The site on this target, a transthyretin-related family protein from Aphelenchoididae, poses two chemical problems at once. A long, largely hydrophobic helix lies beside loops rich in arginine, so a binder faces both greasy surface and concentrated positive charge.

Target sequence: MLKGLVFVSLIACAIAEDKYMSAIATRSTKVEGHLRCGVEPLANVHVRLFRTASEDLNEVISSGKTDDKGRFSAEGDTSRFEGDQSAIDPYLRIYHKCDEEETKSGYRRVELRYPREFVTLGRVPRRTFNIGILNMEVIYPNEKRQKVLEGVN

Starting binder, 92 residues: DIFEEFEKIAEKYVEDLKKAIEEYAEEIEEEESEEKKEKFFEKLDEAFEKFDEDLNKLFEKYDITEEDQEQFEDKFHKILMQLLEKLMKEFQ

The predicted pose of the binder on its target:
Amino acid sequence: MLKGLVFVSLIACAIAEDKYMSAIATRSTKVEGHLRCGVEPLANVHVRLFRTASEDLNEVISSGKTDDKGRFSAEGDTSRFEGDQSAIDPYLRIYHKCDEEETKSGYRRVELRYPREFVTLGRVPRRTFNIGILNMEVIYPNEKRQKVLEGVN
Amino acid sequence: DIFEEFEKIAEKYVEDLKKAIEEYAEEIEEEESEEKKEKFFEKLDEAFEKFDEDLNKLFEKYDITEEDQEQFEDKFHKILMQLLEKLMKEFQ
Repeated sequence: MLKGLVFVSLIACAIAEDKYMSAIATRSTKVEGHLRCGVEPLANVHVRLFRTASEDLNEVISSGKTDDKGRFSAEGDTSRFEGDQSAIDPYLRIYHKCDEEETKSGYRRVELRYPREFVTLGRVPRRTFNIGILNMEVIYPNEKRQKVLEGVN
Repeated sequence: DIFEEFEKIAEKYVEDLKKAIEEYAEEIEEEESEEKKEKFFEKLDEAFEKFDEDLNKLFEKYDITEEDQEQFEDKFHKILMQLLEKLMKEFQ
């Protein structure tokens, strides 16, 4: 009985240390901006914030859409990631149909990497990267066609 | 200072761990069960969630960055391990 209690305390303390190590490793970041199509705000544009460059949707740390004035905000953290996978090299992807008919399949995909100085320790980001106003009429470097946008909403 | 504040939130965390262990020990005096084990781990999770919230408030208060991590990490870890060692000795 006393040995059982010693064992339980050892387990609890080992768990506590592991949880602490995960908490201290957690990073977070936040990005915001305004999207336009020419002079008009670009509403309902899908945005995704990735922990790192990847096509794996498990690397998405935040998803959102622009509002009726073309504004968006995406904020995420790495609390669900383990070990060295808690680092953030932030990539923002924007999926839009500026200058395209709504019935055209797929999306124009623009990807933006922003500085790591906007990544902070903990689950609450303390520095926001503001991309400003982007006119999505422009064909940006690395623009791609995204045929299907899975897991959107 | 930041280390004194960390020690206070770590002491609260360890006290919550102590209570969870004592409750589990009391509940299994008659018979152990999967439900009692699940309750124990829920209490450990609750203790950590409070600690994590306090830790993030501390990071915000002192504006801790990635560059600061190495300066604080070793001392924070030592503080927590000393408290955990004290806790384990209470059950020996």

The binder's three helices gather around the target helix, from its Leu5 to its Ile24. Acidic binder residues in helix 2, the following loop and the start of helix 3 face the arginines. All structures and outcomes here come from computation, with no laboratory measurement behind them. Every substitution is in the binder, and each mutant is made from and compared with the best design so far, the current lead.

## Mutant 1

Asp63 to Asn with Leu84 to Val is predicted to bind worse. Asp63 forms salt bridges with target Arg126 and Arg127, whereas neutral Asn offers only a hydrogen bond to Arg126. Leu84 covers target Cys13 and Ala16, but the shorter Val reaches only Cys13. Either the lost charge or the lost packing could be responsible.

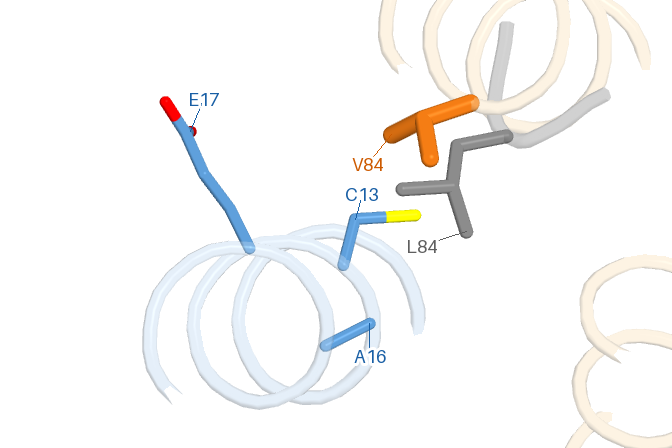
Leu84 to Val, with the old side chain gray, the new one orange, and target Cys13, Ala16 and Glu17 blue. Each close-up shows one of several predicted models, with close polar atoms joined by dashes; the description keeps to bonds found in a majority of the models.

## Mutant 2

The variant with Phe48 to Ile, Phe51 to Tyr, Glu66 to Tyr and Glu73 to Asp looks, in prediction, like a far worse binder. In the lead, Phe48 rests on target Lys19 and Ala23, Phe51 meets target Tyr20, and Glu66 pairs with target Arg27 and Arg116. Glu73 only grazes the target helix. The mutant cannot be placed reliably, so its contacts offer no explanation.

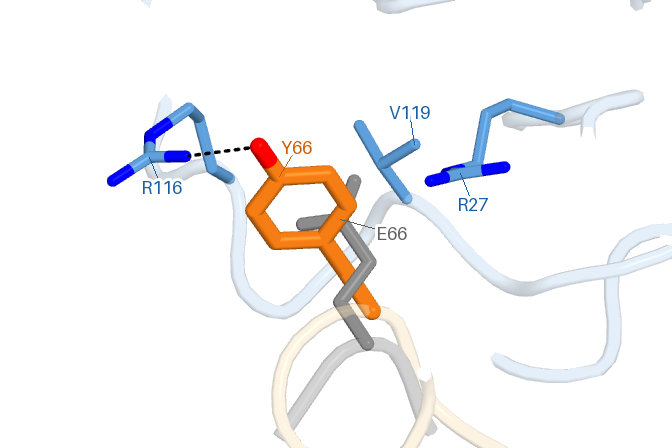
Glu66 to Tyr, beside target Arg27, Arg116 and Val119.

## Mutant 3

With Leu44 to Phe, Leu55 to Asn, Phe59 to Leu and Leu87 to Asn, predicted affinity declines steeply. Phe44 extends beyond target Ala12 to Ile15 and Ala16. However, Asn55 leaves target Ala23, Asn87 loses a faint contact with target Cys13, and Leu59 gives up the ring's packing against target Ile24, Leu121 and Gly122. These hydrophobic losses probably outweigh the gain.

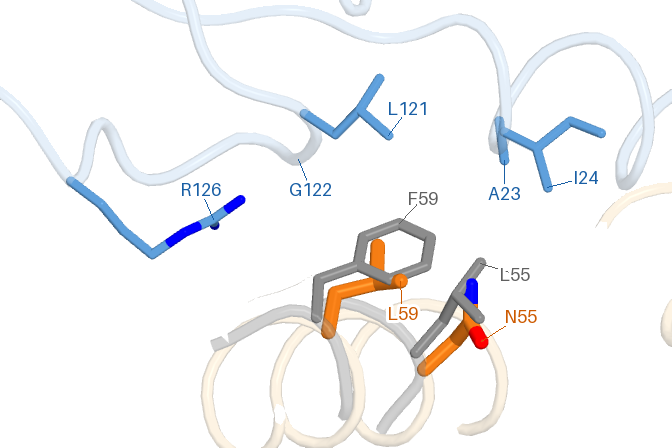
Phe59 to Leu and Leu55 to Asn, with target Ala23, Ile24, Leu121, Gly122 and Arg126.

## Mutant 4

Modelled binding after Phe41 to Tyr, Glu53 to Asn, Leu55 to Val and Met81 to Leu is weaker. Positions 41 and 81 keep their target partners, Ile15 and Glu17, and position 53 still only brushes target Arg123. Val55 draws back from target Ala23, and binder Phe59 loses target Gly122. Despite new contacts nearby, shortening Leu55 is a plausible cause.

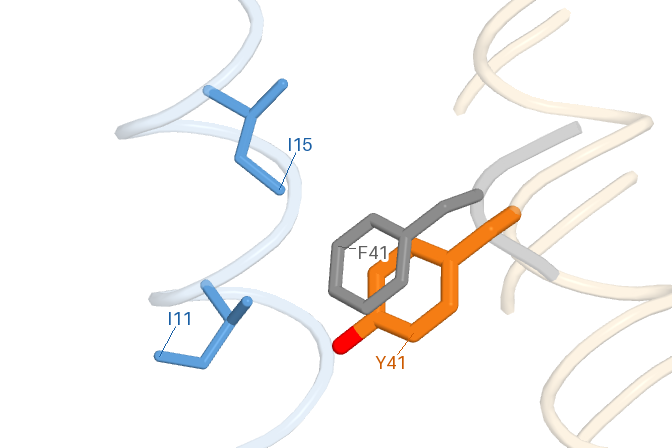
Phe41 to Tyr, beside target Ile11 and Ile15.

## Mutant 5

Phe59 to Tyr and Leu87 to Trp together are predicted to yield a much looser binder. In the lead, Phe59 nestles among target Ile24, Leu121 and Gly122, while Leu87 skims target Cys13. Both substitutions add bulk, but without a trustworthy arrangement of the mutant complex, neither can be singled out.

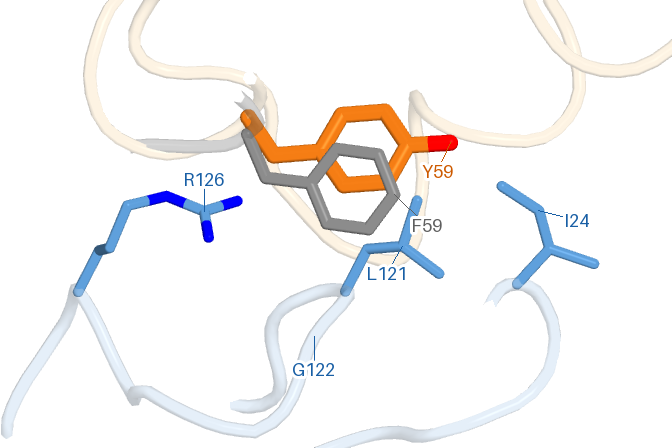
Phe59 to Tyr, overlaid on the earlier design's pose, with target Ile24, Leu121, Gly122 and Arg126.

## Mutant 6

With Phe6 to Val and Glu66 to Arg, computed binding stays about where it was. Val6 largely withdraws from target Tyr20. Arg66 forfeits the salt bridges to target Arg27 and Arg116 and brings positive charge near the latter. Binder Glu73 now pairs with target Arg27, which may compensate. The starting design remains the current lead.

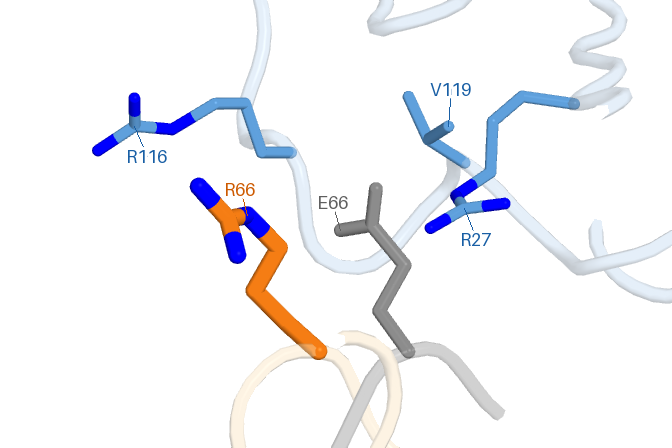
Glu66 to Arg, beside target Arg27, Arg116 and Val119.

## Mutant 7

For Phe48 to Tyr, Gln69 to Leu and Met88 to Val, the prediction is better binding. Tyr48 retains target Lys19 and Ala23, and Val88 retains target Leu10 and Cys13. Position 69 changes most, trading a hydrogen bond to target Arg27 for packing against target Ile24 and Leu121. Binder Gln92 also reaches target Val6.

Burying nonpolar surface often repays more than a hydrogen bond that water can replace, so Leu69 is an attractive explanation, although it is not tested alone. All three substitutions carry forward.

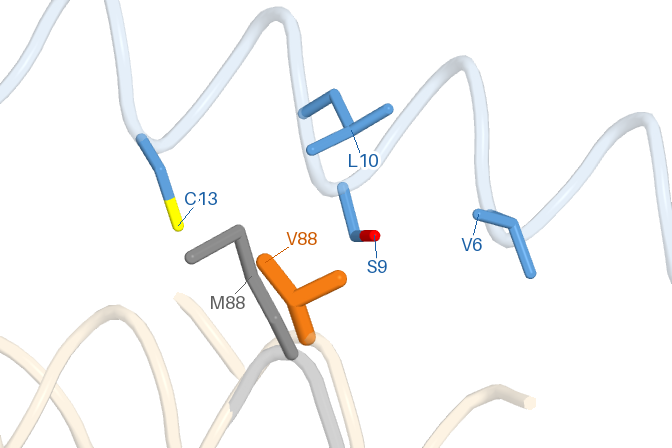
Met88 to Val, with target Val6, Ser9, Leu10 and Cys13.

## Mutant 8

The variant with Phe59 to Tyr and Phe76 to Met looks like a better binder in prediction. Phe59 in this lead lies against target Leu121, and Tyr adds Gly122. Met76 grazes target Ile24 as well as Tyr20, and binder Glu49 gains a salt bridge to target Arg123. Both substitutions join the current lead.

Tyr59 also appears in mutant 5, which suggests that the loss there reflects Trp87 or the different surrounding sequence.

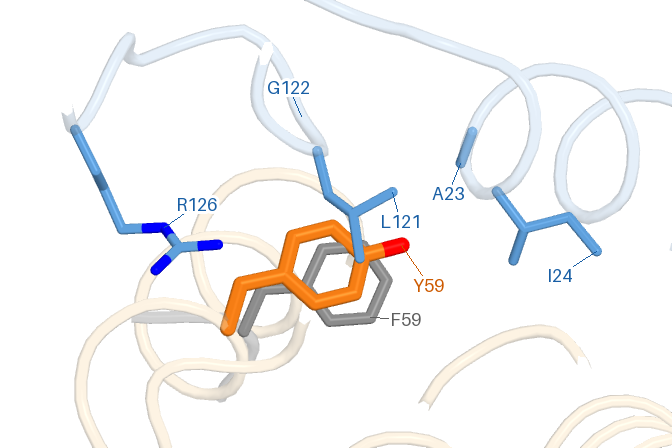
Phe59 to Tyr, with target Ala23, Ile24, Leu121, Gly122 and Arg126.

## Mutant 9

Tyr59 to Gln, Glu73 to Leu, His77 to Trp and Phe91 to Leu bring a large decline in expected affinity. Gln59 keeps target Leu121 and hydrogen bonds to the Gly122 backbone, but binder Glu49 and Asn56 both release target Arg123. Leu73 still meets target Ile24. Trp77 covers more of the target helix but lacks histidine's hydrogen bond to target Glu17, and Leu91 loses target Ser9. Extra packing may be poor compensation for well-placed polar contacts.

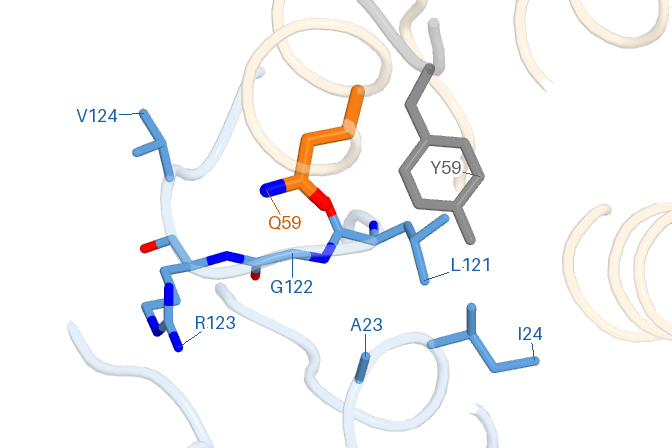
Tyr59 to Gln, with target Ala23, Ile24 and Leu121 through Val124.

## Mutant 10

Binding after Asp63 to Gln, Thr65 to Lys, Leu87 to Trp and Gln92 to Ile is predicted to be much weaker. Gln63 loses the salt bridge to target Arg126, Lys65 stays peripheral, and Ile92 drops a faint contact with target Val6. Trp87 presses more closely on target Cys13, yet binder Phe41 and His77 lose packing on target Ile15 and Tyr20. Neutralizing position 63 and enlarging position 87 have each accompanied a loss before, so both are suspects.

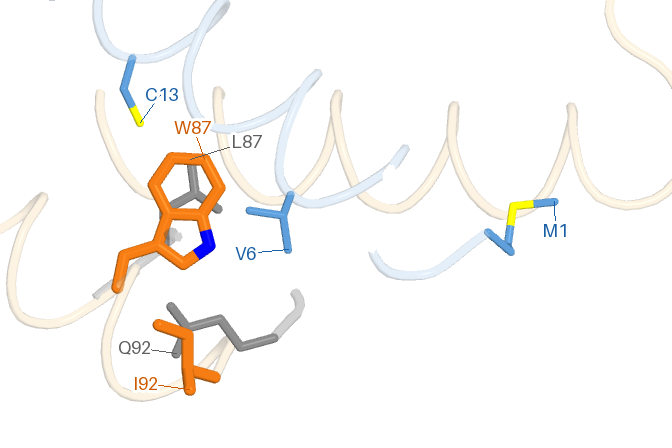
Leu87 to Trp and Gln92 to Ile, with target Met1, Val6 and Cys13.

## Mutant 11

Glu60 to Ala, Glu73 to Gly and Leu84 to Met yield a binder modelled as far looser. Ala60 and Gly73 are too small to maintain packing on target Arg126 and Ile24, respectively. Met84 keeps target Cys13 and Ala16, although neighbouring binder Val88 slips off Cys13. The bridge from binder Glu49 to target Arg123 also breaks. Several modest losses may be adding up.

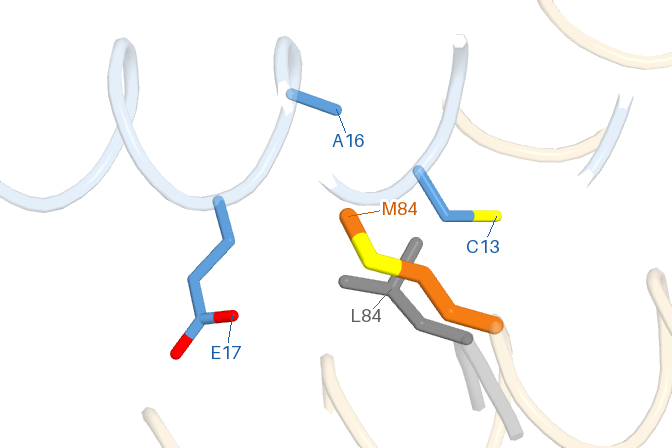
Leu84 to Met, beside target Cys13, Ala16 and Glu17.

## Mutant 12

With Glu53 to Asp, Asp54 to Asn, Ile64 to Met and Lys75 to Glu, predicted binding goes up. Glu53 has no stable partner in the lead, but Asp53 takes over from binder Glu49 in pairing with target Arg123, and binder Asp52 now packs against that arginine. Met64 keeps the backbone hydrogen bond to target Arg126 while losing target Leu121. Positions 54 and 75 make no lasting target contact before or after.

A better acidic cradle for the arginine may explain the gain, though the substitutions are not separated. All four enter the current lead.

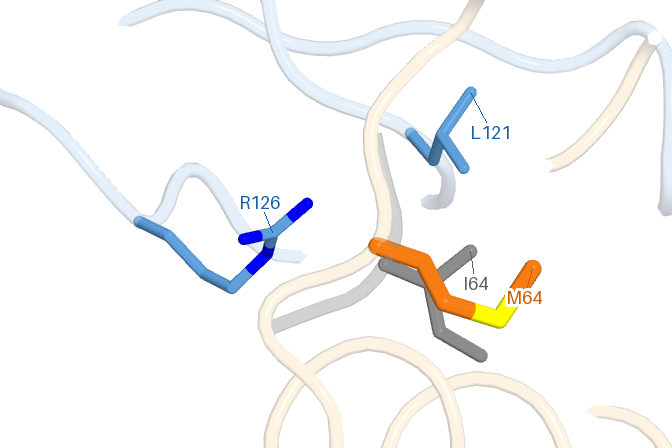
Ile64 to Met, beside target Leu121 and Arg126.

## Mutant 13

For Tyr48 to Ile, Thr65 to Arg and Met81 to Phe, the prediction is worse binding. Ile48 holds target Lys19 but loses Ala23, and Phe81 retreats from target Glu17. Where Thr65 hardly meets the target, Arg65 lies against target Arg127. Charge repulsion and reduced coverage of the helix are both reasonable explanations.

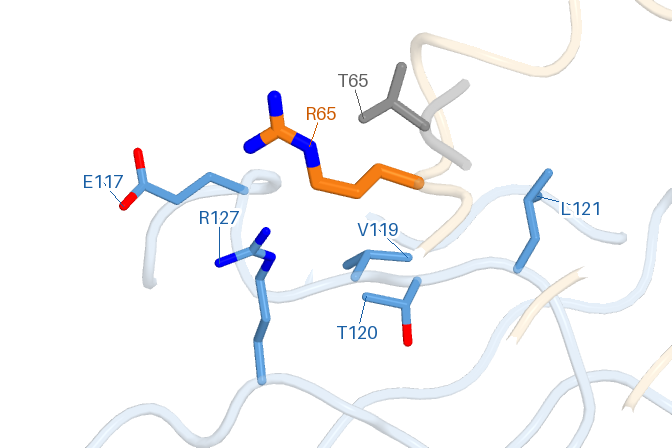
Thr65 to Arg, with target Glu117, Val119, Thr120, Leu121 and Arg127.

## Mutant 14

The variant with Tyr24 to Leu and Glu73 to Trp looks neither better nor worse in predicted binding. Binder Leu24 covers target Val8 as the tyrosine does. Trp73 turns a glancing contact into packing against target Met21 and Ile24, while binder His77 loses its backbone hydrogen bond to target Tyr20. These effects may cancel, and the lead is unchanged.

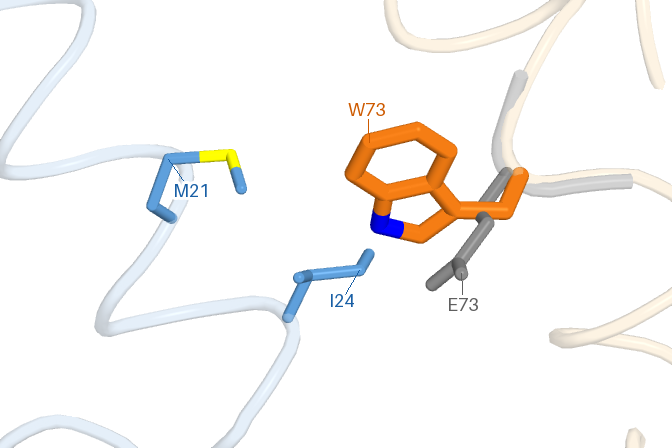
Glu73 to Trp, beside target Met21 and Ile24.

## Mutant 15

With Tyr13 to Asn, Leu44 to Phe, His77 to Phe and Leu84 to Arg, computed affinity falls sharply. The binder shifts on the target. Asn13 and Arg84 both leave target Ala16 for Tyr20, and Arg84 also abandons target Cys13. Phe77 meets target Met21 but loses the hydrogen bonds to Glu17 and Tyr20, while Phe44 stays on target Ala12. Putting polar and charged groups over a nonpolar patch plausibly contributes to the shift.

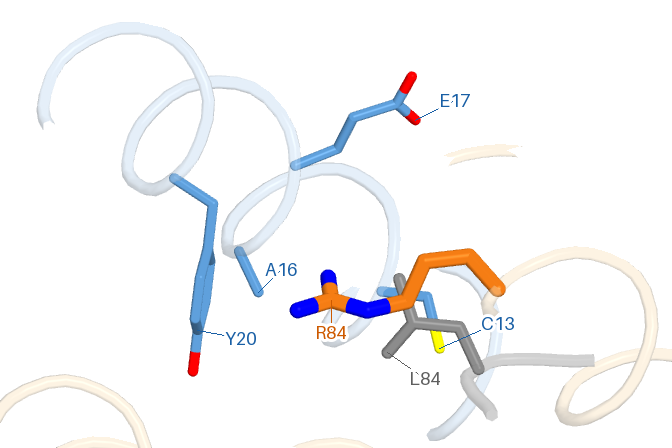
Leu84 to Arg, with target Cys13, Ala16, Glu17 and Tyr20.

## Mutant 16

Binding after Asp1 to Gly, Glu73 to Gly and Val88 to Ile is expected to be about the same. Position 1 stays off the interface, position 73 stays marginal, and Ile88 covers target Leu10 and Cys13 as Val does. Nothing is carried forward. The tolerance of Gly73 here points toward positions 60 or 84 in mutant 11, though the backgrounds differ.

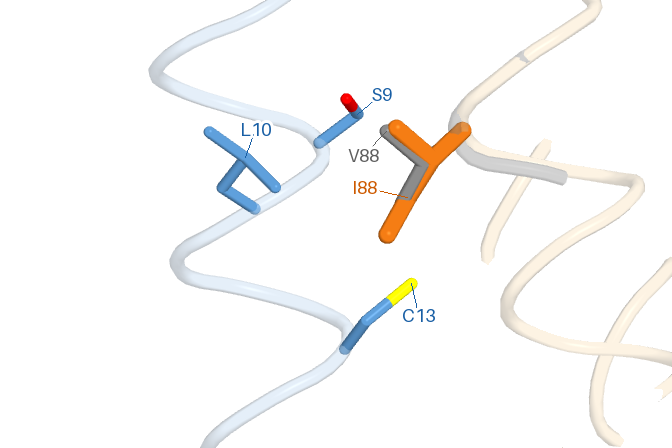
Val88 to Ile, beside target Ser9, Leu10 and Cys13.

## Mutant 17

Glu66 to Lys, Glu73 to Met and Met76 to Ser are predicted to yield a looser binder. Met73 and Ser76 engage target Ile24 and Tyr20 more closely, but Lys66 loses target Arg27 and Arg116, and binder Asp63 loses its bridge to target Arg126. Unlike mutant 6, this charge reversal leaves no Glu73 to take over at the target's Arg27, which may explain the difference.

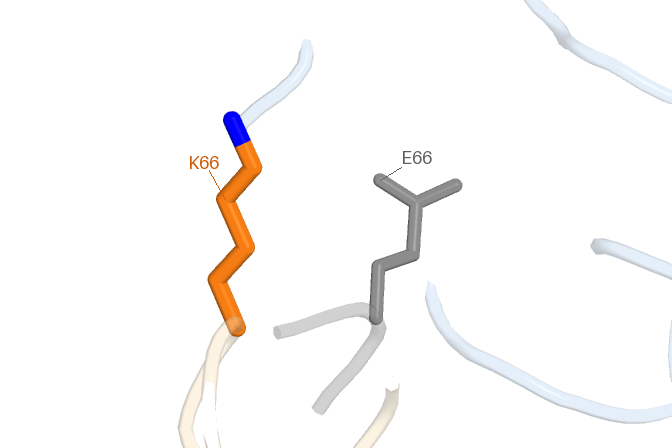
Glu66 to Lys, with the old binder overlaid on the new pose and no target residue near enough to draw.

## What the target wants

The best design overall is mutant 12, which combines its own substitutions with those of mutants 7 and 8. It is predicted to bind far better than the start, through a confidently modelled interface.

Final binder: DIFEEFEKIAEKYVEDLKKAIEEYAEEIEEEESEEKKEKFFEKLDEAYEKFDDNLNKLYEKYDMTEEDLEQFEDEMHKILMQLLEKLVKEFQ

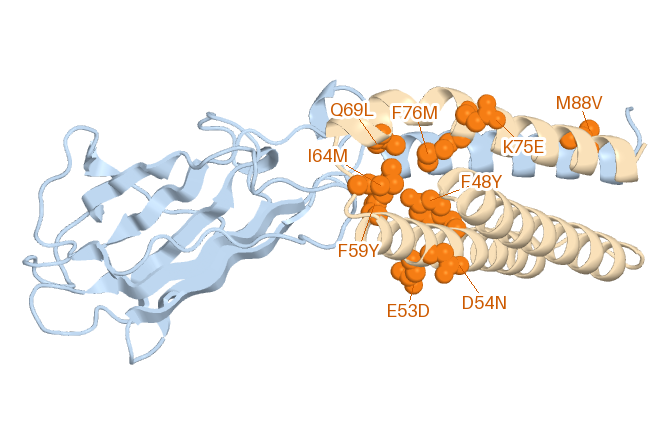
The final complex, with the target pale blue, the binder pale orange, and side chains that differ from the start as orange spheres.

Along the target helix, the predictions favor continuous nonpolar cover from binder Tyr13, Ile21, Phe41, Leu44, Leu55, Leu84, Val88 and Phe91, with an aromatic ring at 48. Binder Phe51 and Leu80 flank target Tyr20, and binder His77 supplies a hydrogen bond to target Glu17. Near target Leu121, they favor Tyr at binder position 59 and Leu at 69.

Facing the arginines, they favor acids: binder Asp52 and Asp53 for target Arg123, binder Asp63 for target Arg126, and binder Glu66 for target Arg27 and Arg116. Binder positions 6, 24, 73 and 88 appear more forgiving.

Because every mutant combines substitutions, the cautions are inferences. The predictions argue against replacing binder Leu55, His77 or Leu84, removing the rings at 48 or 59, enlarging 44 or 87, neutralizing 63, placing positive charge at 65, or leaving the target's Arg27 without an acidic partner.